# An antibody Fv against a TNase-like domain

The surface this antibody covers runs across several strands, their neighboring loops and one side of a helix. It is rich in arginine, with acidic side chains and exposed hydrophobic ones in between. It belongs to a TNase-like domain-containing protein from the DPANN group of archaea.

Target sequence: MRRKVKRVLDKDTFETYTKVNGSNFVRIDGMHGAELNTALGRKQRDQMKRKIQGKIVTVQPIGRSYGRVVAKVRHKRRLLR

Starting Fv: VH: EVQLVESGGGLVQPGGSLRLSCAASGFSVSDRAMHWVRQAPGKGLEWVAGIELSKGTTYYADSVKGRFTISADTSKNTAYLQMNSLRAEDTAVYYCARQVDDSIFTLDYWGQGTLVTVSS VL: DIQMTQSPSSLSASVGDRVTITCRASQDVGYKLAWYQQKPGKAPKLLISWGILLQSGVPSRFSGSGSGTDFTLTISSLQPEDFATYYCQQAYSSSITFGQGTKVEIK

Every structure and outcome here is computed, and none has been checked by experiment. Numbering is sequential along each chain. Binder residues carry VH or VL, and unprefixed residues belong to the target. Each step modifies the baseline, the best design so far, and is compared with it.

## CDR-H3 and the light-chain loops

Step 1 mutates VH Asp102 to Gly and VL Gln55 to Asn. The pair likely leaves complex formation about unaffected, and the baseline stays. VH Gly102 gives up a salt bridge with Arg27 and only grazes Leu36. The shorter VL Asn55 keeps the hydrogen bond to Tyr66 but stops packing on it. VL Ser49 and VL Leu53 now lean on that ring, which may offset the losses.

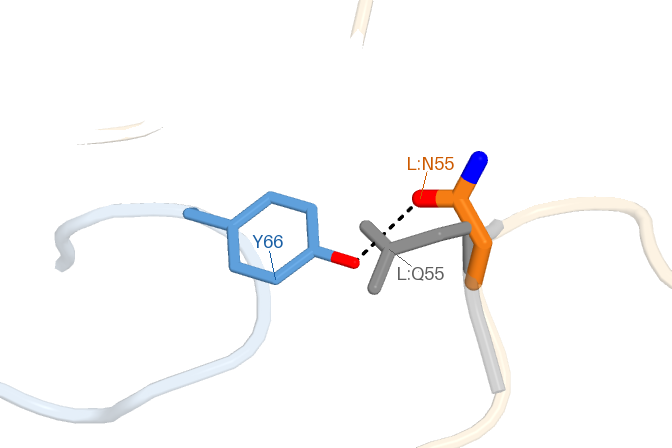
VL Gln55 to Asn beside Tyr66, with the old side chain gray, the new one orange and the target blue. Here and below, any dashes link polar atoms that lie close in one sampled model; some don't hold up in repeat predictions, and the text doesn't count them.

Step 2 mutates VH Ser103 to Gly and VH Asp108 to Glu. Predicted binding strength shrinks, and both are dropped. The serine hydrogen-bonds to Asp12, which a glycine side chain cannot do, and the aspartate rests against Tyr66. The variant has no reliable modelled pose, so neither mutation can be singled out.

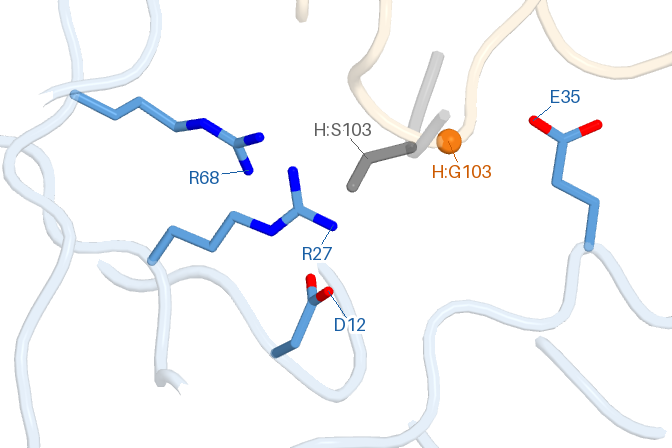
VH Ser103 to Gly near Asp12, Arg27, Glu35 and Arg68.

With step 3, VH Asp102 to Asn and VL Tyr92 to Lys, binding is presumably reduced. Asparagine lacks the charge that pairs with Arg27. Lysine replaces a ring that packs on and hydrogen-bonds to Thr38, and brings positive charge toward an arginine-bearing helix. These are only possible causes, since no dependable pose emerges.

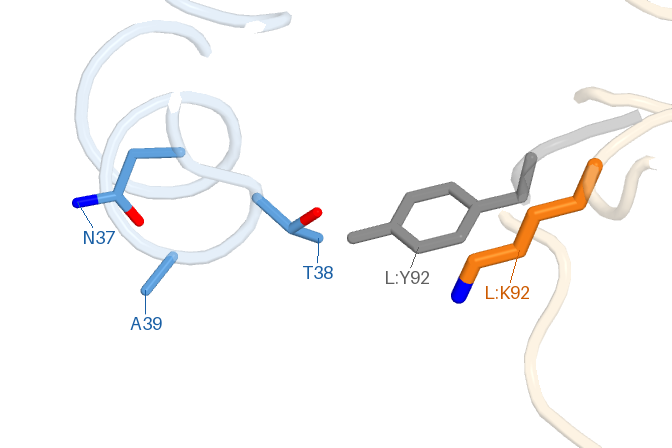
VL Tyr92 to Lys near Asn37, Thr38 and Ala39.

Step 4 combines VH Asp102 to Glu, VL Gly30 to Leu and VL Leu53 to Gly. The prediction is that binding is down. These mutations lengthen the acid facing Arg27, add bulk near Arg45 and strip away the side chain lying on Phe25 and Gly67. The placement is too uncertain to say which matters.

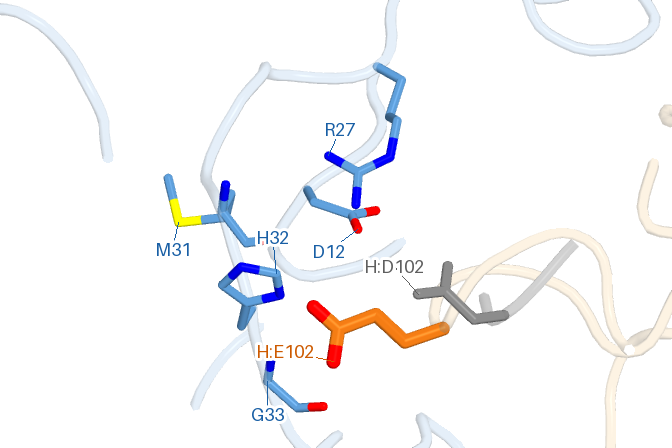
VH Asp102 to Glu near Asp12, Arg27 and Gly33.

Step 5, VH Ser103 to Asp, is predicted to enhance affinity and becomes the baseline. In place of the serine's hydrogen bond to Asp12, the carboxylate forms salt bridges with Arg27 and Arg68 in CDR-H3's patch of the target. It sits near the like-charged Asp12, and VH Asp102 loses its own bridge to Arg27, but the attraction to the arginines apparently outweighs both costs.

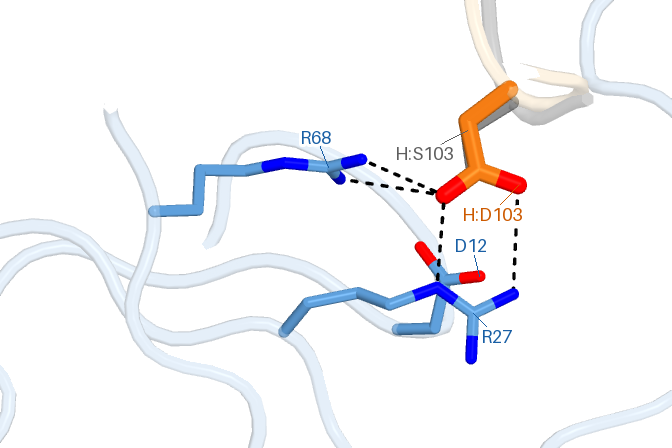
VH Ser103 to Asp among Asp12, Arg27 and Arg68.

## CDR-L1, CDR-L2 and the strands

Step 6, VL Leu53 to Arg, likely disfavors complex formation strongly and is set aside. The leucine in CDR-L2 packs on Phe25 and Gly67. Arginine is longer and charged, and in this background the model finds no convincing way to dock the Fv.

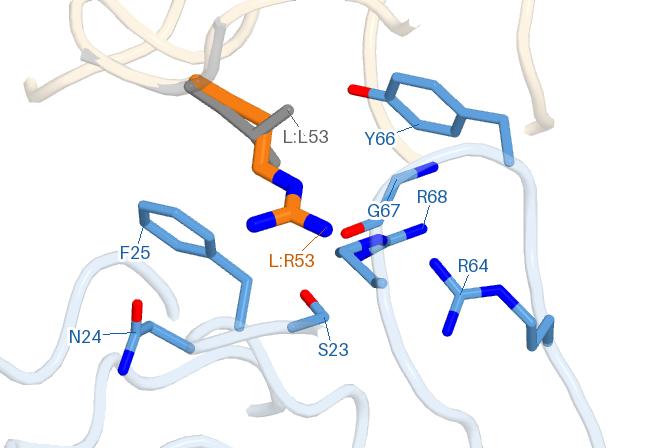
VL Leu53 to Arg, laid onto the earlier pose, near Phe25, Tyr66, Gly67 and Arg68.

Step 7 mutates VL Val29 to Leu, VL Ile52 to Tyr and VL Leu53 to Ile. Predicted binding strength shrinks sharply. VL Val29 has no steady target contact, while the other two cover Leu9, Phe25 and Gly67. A larger ring or an altered branch could disturb that fit, but there is no trustworthy pose to confirm it.

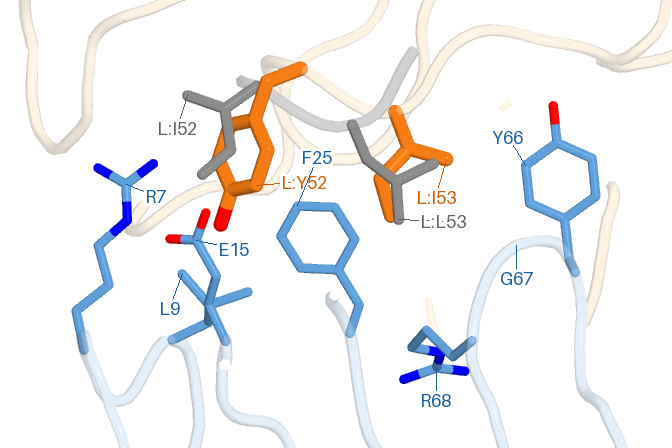
VL Ile52 to Tyr and VL Leu53 to Ile near Leu9, Glu15, Phe25 and Gly67.

With step 8, VL Gln27 to Glu, VL Leu53 to Arg and VL Ser94 to Arg, binding is presumably much enhanced, and all three enter the baseline. Two previously idle positions engage: VL Glu27 forms a salt bridge with Arg42, and VL Arg94 packs on Leu36. VL Arg53 lies on Phe25 and Gly67, as leucine did. The pose shifts, with VH Asp101 and VH Asp102 now bridging to Arg27, and VH Asp102 making a backbone hydrogen bond with Ala34. The same VL Arg53 fares badly alone in step 6, so its effect seems to depend on its partners.

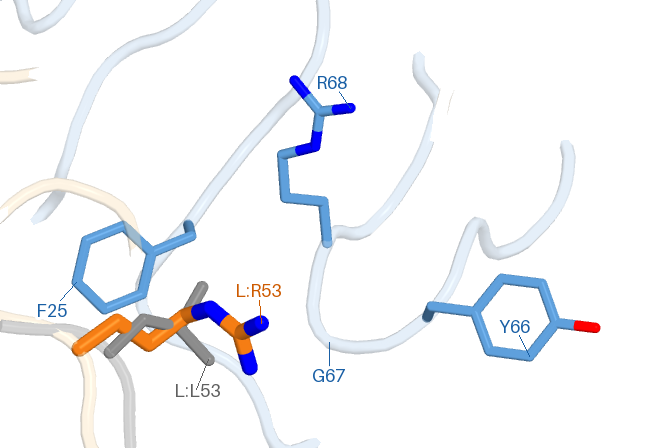
VL Leu53 to Arg against Phe25, Tyr66, Gly67 and Arg68.

For step 9, VL Tyr31 to Asn, the computed call is that binding is far down. This CDR-L1 ring packs on Arg7 and Leu9. A small polar amide probably cannot cover their nonpolar atoms, and the variant has no credible pose.

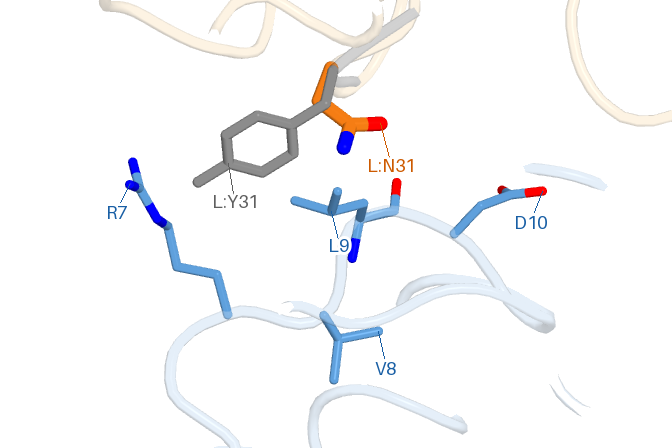
VL Tyr31 to Asn, laid onto the earlier pose, near Arg7, Leu9 and Asp10.

Step 10, VL Arg53 to Glu, is predicted to reduce affinity greatly. The arginine's packing on Phe25 and Gly67 gives way to an unresolved pose. A carboxylate may be a poor partner for an aromatic face and nearby backbone, though positive charge cannot be the whole story, since uncharged leucine also sits there.

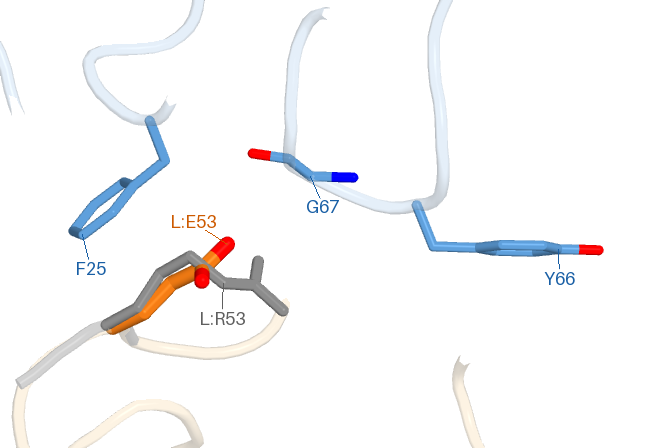
VL Arg53 to Glu, laid onto the earlier pose, near Phe25, Tyr66 and Gly67.

## Around Tyr66, Leu9 and Thr38

Step 11, VH Arg32 to Met, likely disfavors complex formation. Methionine in CDR-H1 still packs on Tyr66 but loses the arginine's hydrogen bond to it. CDR-H3 also loses its link to Ala34 and some packing on Asp12 and Arg27, suggesting that the arginine helps seat the heavy chain.

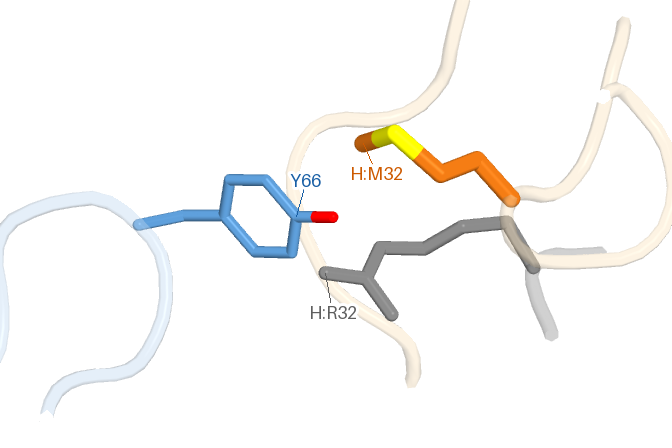
VH Arg32 to Met beside Tyr66.

Step 12 mutates VH Arg98 to Tyr, VL Trp50 to Glu and VL Tyr92 to Leu. Predicted binding strength shrinks steeply, and no firm pose remains. VH Arg98 only brushes Tyr66, and VL Tyr92 engages Thr38 and Arg42. The tryptophan covers Leu9, Asp10, Thr13 and Arg68, so replacing it with an acid beside Asp10 is a plausible culprit, though it is not tested alone.

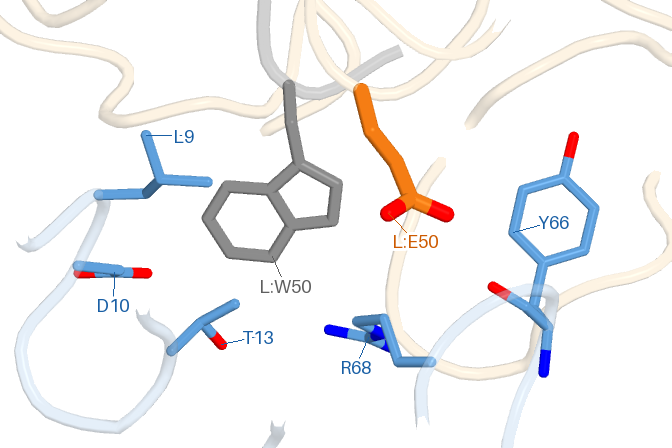
VL Trp50 to Glu near Leu9, Asp10, Thr13 and Arg68.

With step 13, VL Ile52 to Phe and VL Tyr92 to Phe, binding is presumably enhanced, and both are carried forward. Where isoleucine reaches only Phe25, VL Phe52 spreads over Arg7, Leu9, Glu15 and Phe25. VL Phe92 gives up hydrogen bonds to the backbone of Thr38 and Arg42 but still packs on both. The broader coverage of the strands is an attractive explanation, but the two mutations are not separated.

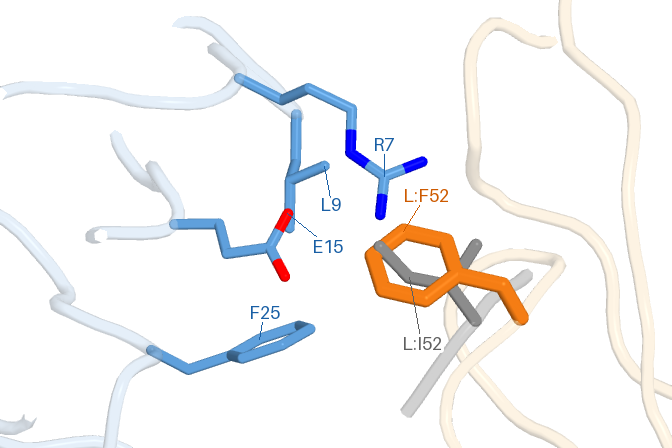
VL Ile52 to Phe against Arg7, Leu9, Glu15 and Phe25.

Step 14 combines VH Asp102 to Ser, VL Arg53 to His and VL Phe92 to Tyr. In the model, binding is far down. Serine loses the Arg27 bridge and the Ala34 link. Histidine keeps Phe25 but lets go of Gly67, whose backbone the arginine hydrogen-bonds to in this baseline. The tyrosine gains hydrogen bonds at Asn37 and Thr38, which apparently do not make up the difference.

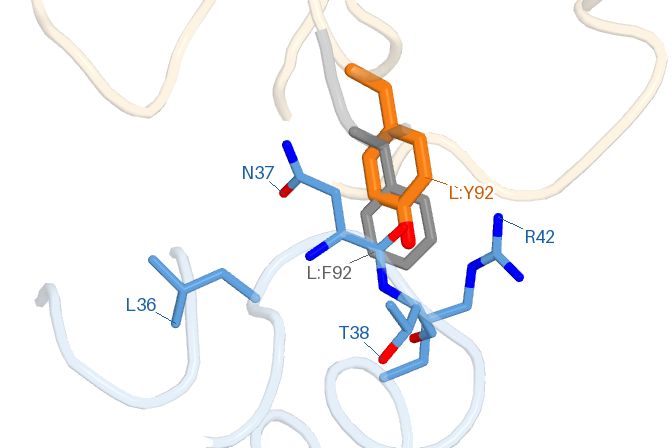
VL Phe92 to Tyr near Leu36, Asn37, Thr38 and Arg42.

## The helix and the loop at Gly67

Step 15, VL Asp28 to Glu with VL Gly30 to Asp, is predicted to reduce affinity greatly. VL Glu28 keeps its contacts with Arg42, but the salt bridge to Arg45 passes to VL Asp30. Meanwhile, VH Asp102 loses Ala34 and VH Asp103 moves close to the like-charged Asp10. Extra acid near the helix may come at the price of displacing CDR-H3.

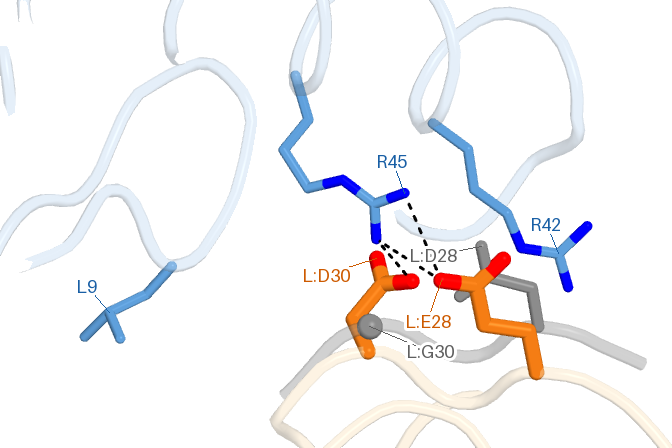
VL Asp28 to Glu and VL Gly30 to Asp near Leu9, Arg42 and Arg45.

Step 16, VL Phe92 to Val, likely leaves complex formation much as it is, and phenylalanine stays. The smaller side chain trades Thr38 and Arg42 for Leu36 and Asn37. VL Arg94 gains a salt bridge with Glu35, perhaps balancing some loosening of CDR-H3. A ring is apparently optional here.

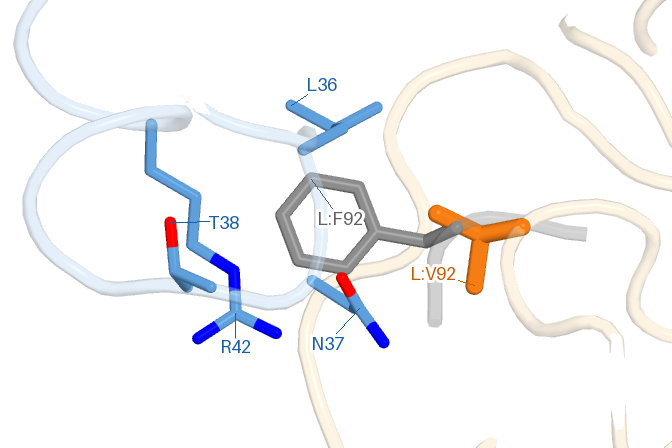
VL Phe92 to Val near Leu36, Asn37, Thr38 and Arg42.

Step 17 mutates VL Phe52 to Trp and VL Arg53 to Tyr. Predicted binding strength shrinks markedly. Tryptophan retains only Phe25 from the phenylalanine's broad footprint. Tyrosine moves off Phe25 toward Tyr66 and loses the hydrogen bond to Gly67. Together, these bulky neighbors may not fit the surface.

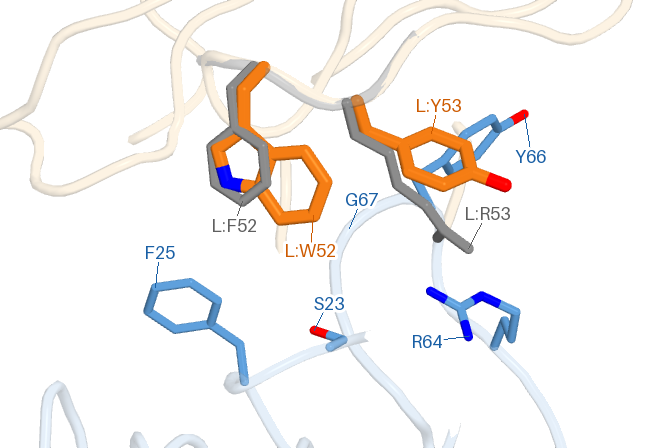
VL Phe52 to Trp and VL Arg53 to Tyr near Phe25, Tyr66 and Gly67, with the old binder laid onto the new pose.

With step 18, VH Asp101 to Ile, binding is presumably much reduced. Isoleucine still packs on Tyr66 but cannot form the aspartate's salt bridges with Arg27 and Arg68 or its hydrogen bond to Ser65. VH Asp102 switches from Arg27 to Arg68, seemingly a poor substitute for that network.

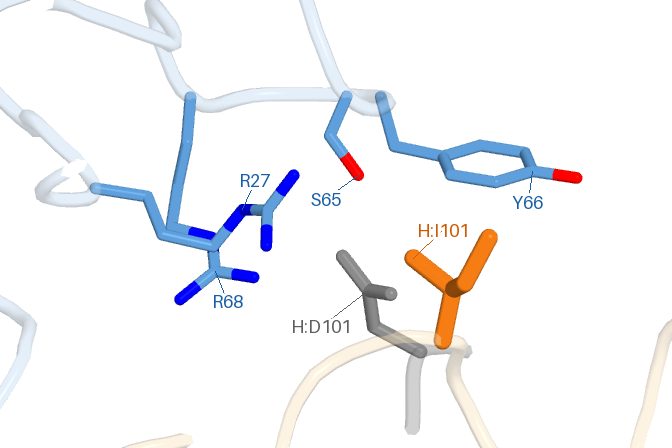
VH Asp101 to Ile among Arg27, Ser65, Tyr66 and Arg68.

## The interface as a whole

The best design is the baseline from step 13, carrying VH Asp103 with VL Glu27, Phe52, Arg53, Phe92 and Arg94. Its interface is confidently modelled, and it is predicted to bind far better than the start.

Final Fv: VH: EVQLVESGGGLVQPGGSLRLSCAASGFSVSDRAMHWVRQAPGKGLEWVAGIELSKGTTYYADSVKGRFTISADTSKNTAYLQMNSLRAEDTAVYYCARQVDDDIFTLDYWGQGTLVTVSS VL: DIQMTQSPSSLSASVGDRVTITCRASEDVGYKLAWYQQKPGKAPKLLISWGFRLQSGVPSRFSGSGSGTDFTLTISSLQPEDFATYYCQQAFSRSITFGQGTKVEIK

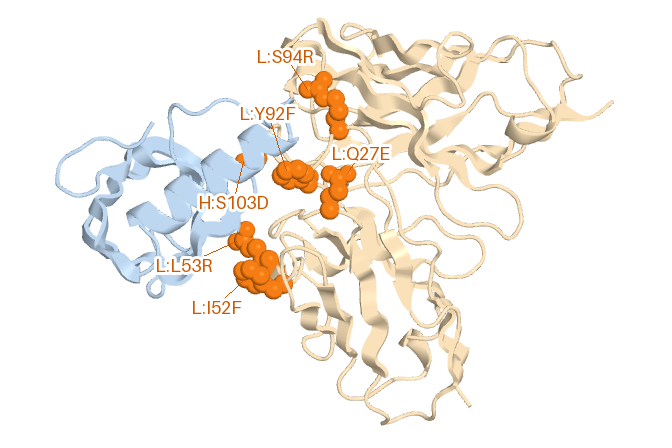
The final complex, with the target pale blue, the binder pale orange and side chains that differ from the start as orange spheres.

The predictions favor an acidic CDR-H3 against Arg27 and Arg68, with the clearest support for aspartate at VH 101 and VH 103. They also favor VH Arg32, which both packs on and hydrogen-bonds to Tyr66. On the helix, VL Glu27 and VL Asp28 meet Arg42 and Arg45.

The strands suit aromatic cover from VL Tyr31, VL Trp50 and VL Phe52 over Arg7, Leu9 and Phe25, with VL Lys32 pairing with Asp10. VL Arg53 is favored only in the company of VL Glu27 and VL Arg94, while VL 92 accepts either phenylalanine or valine.

The predictions argue against a hydrophobic residue at VH 101, a small polar one at VL 31 and an acid at VL 53. They also discourage enlarging the rings at VL 52 and VL 53 together, and rearranging the CDR-L1 acids in ways that unseat CDR-H3.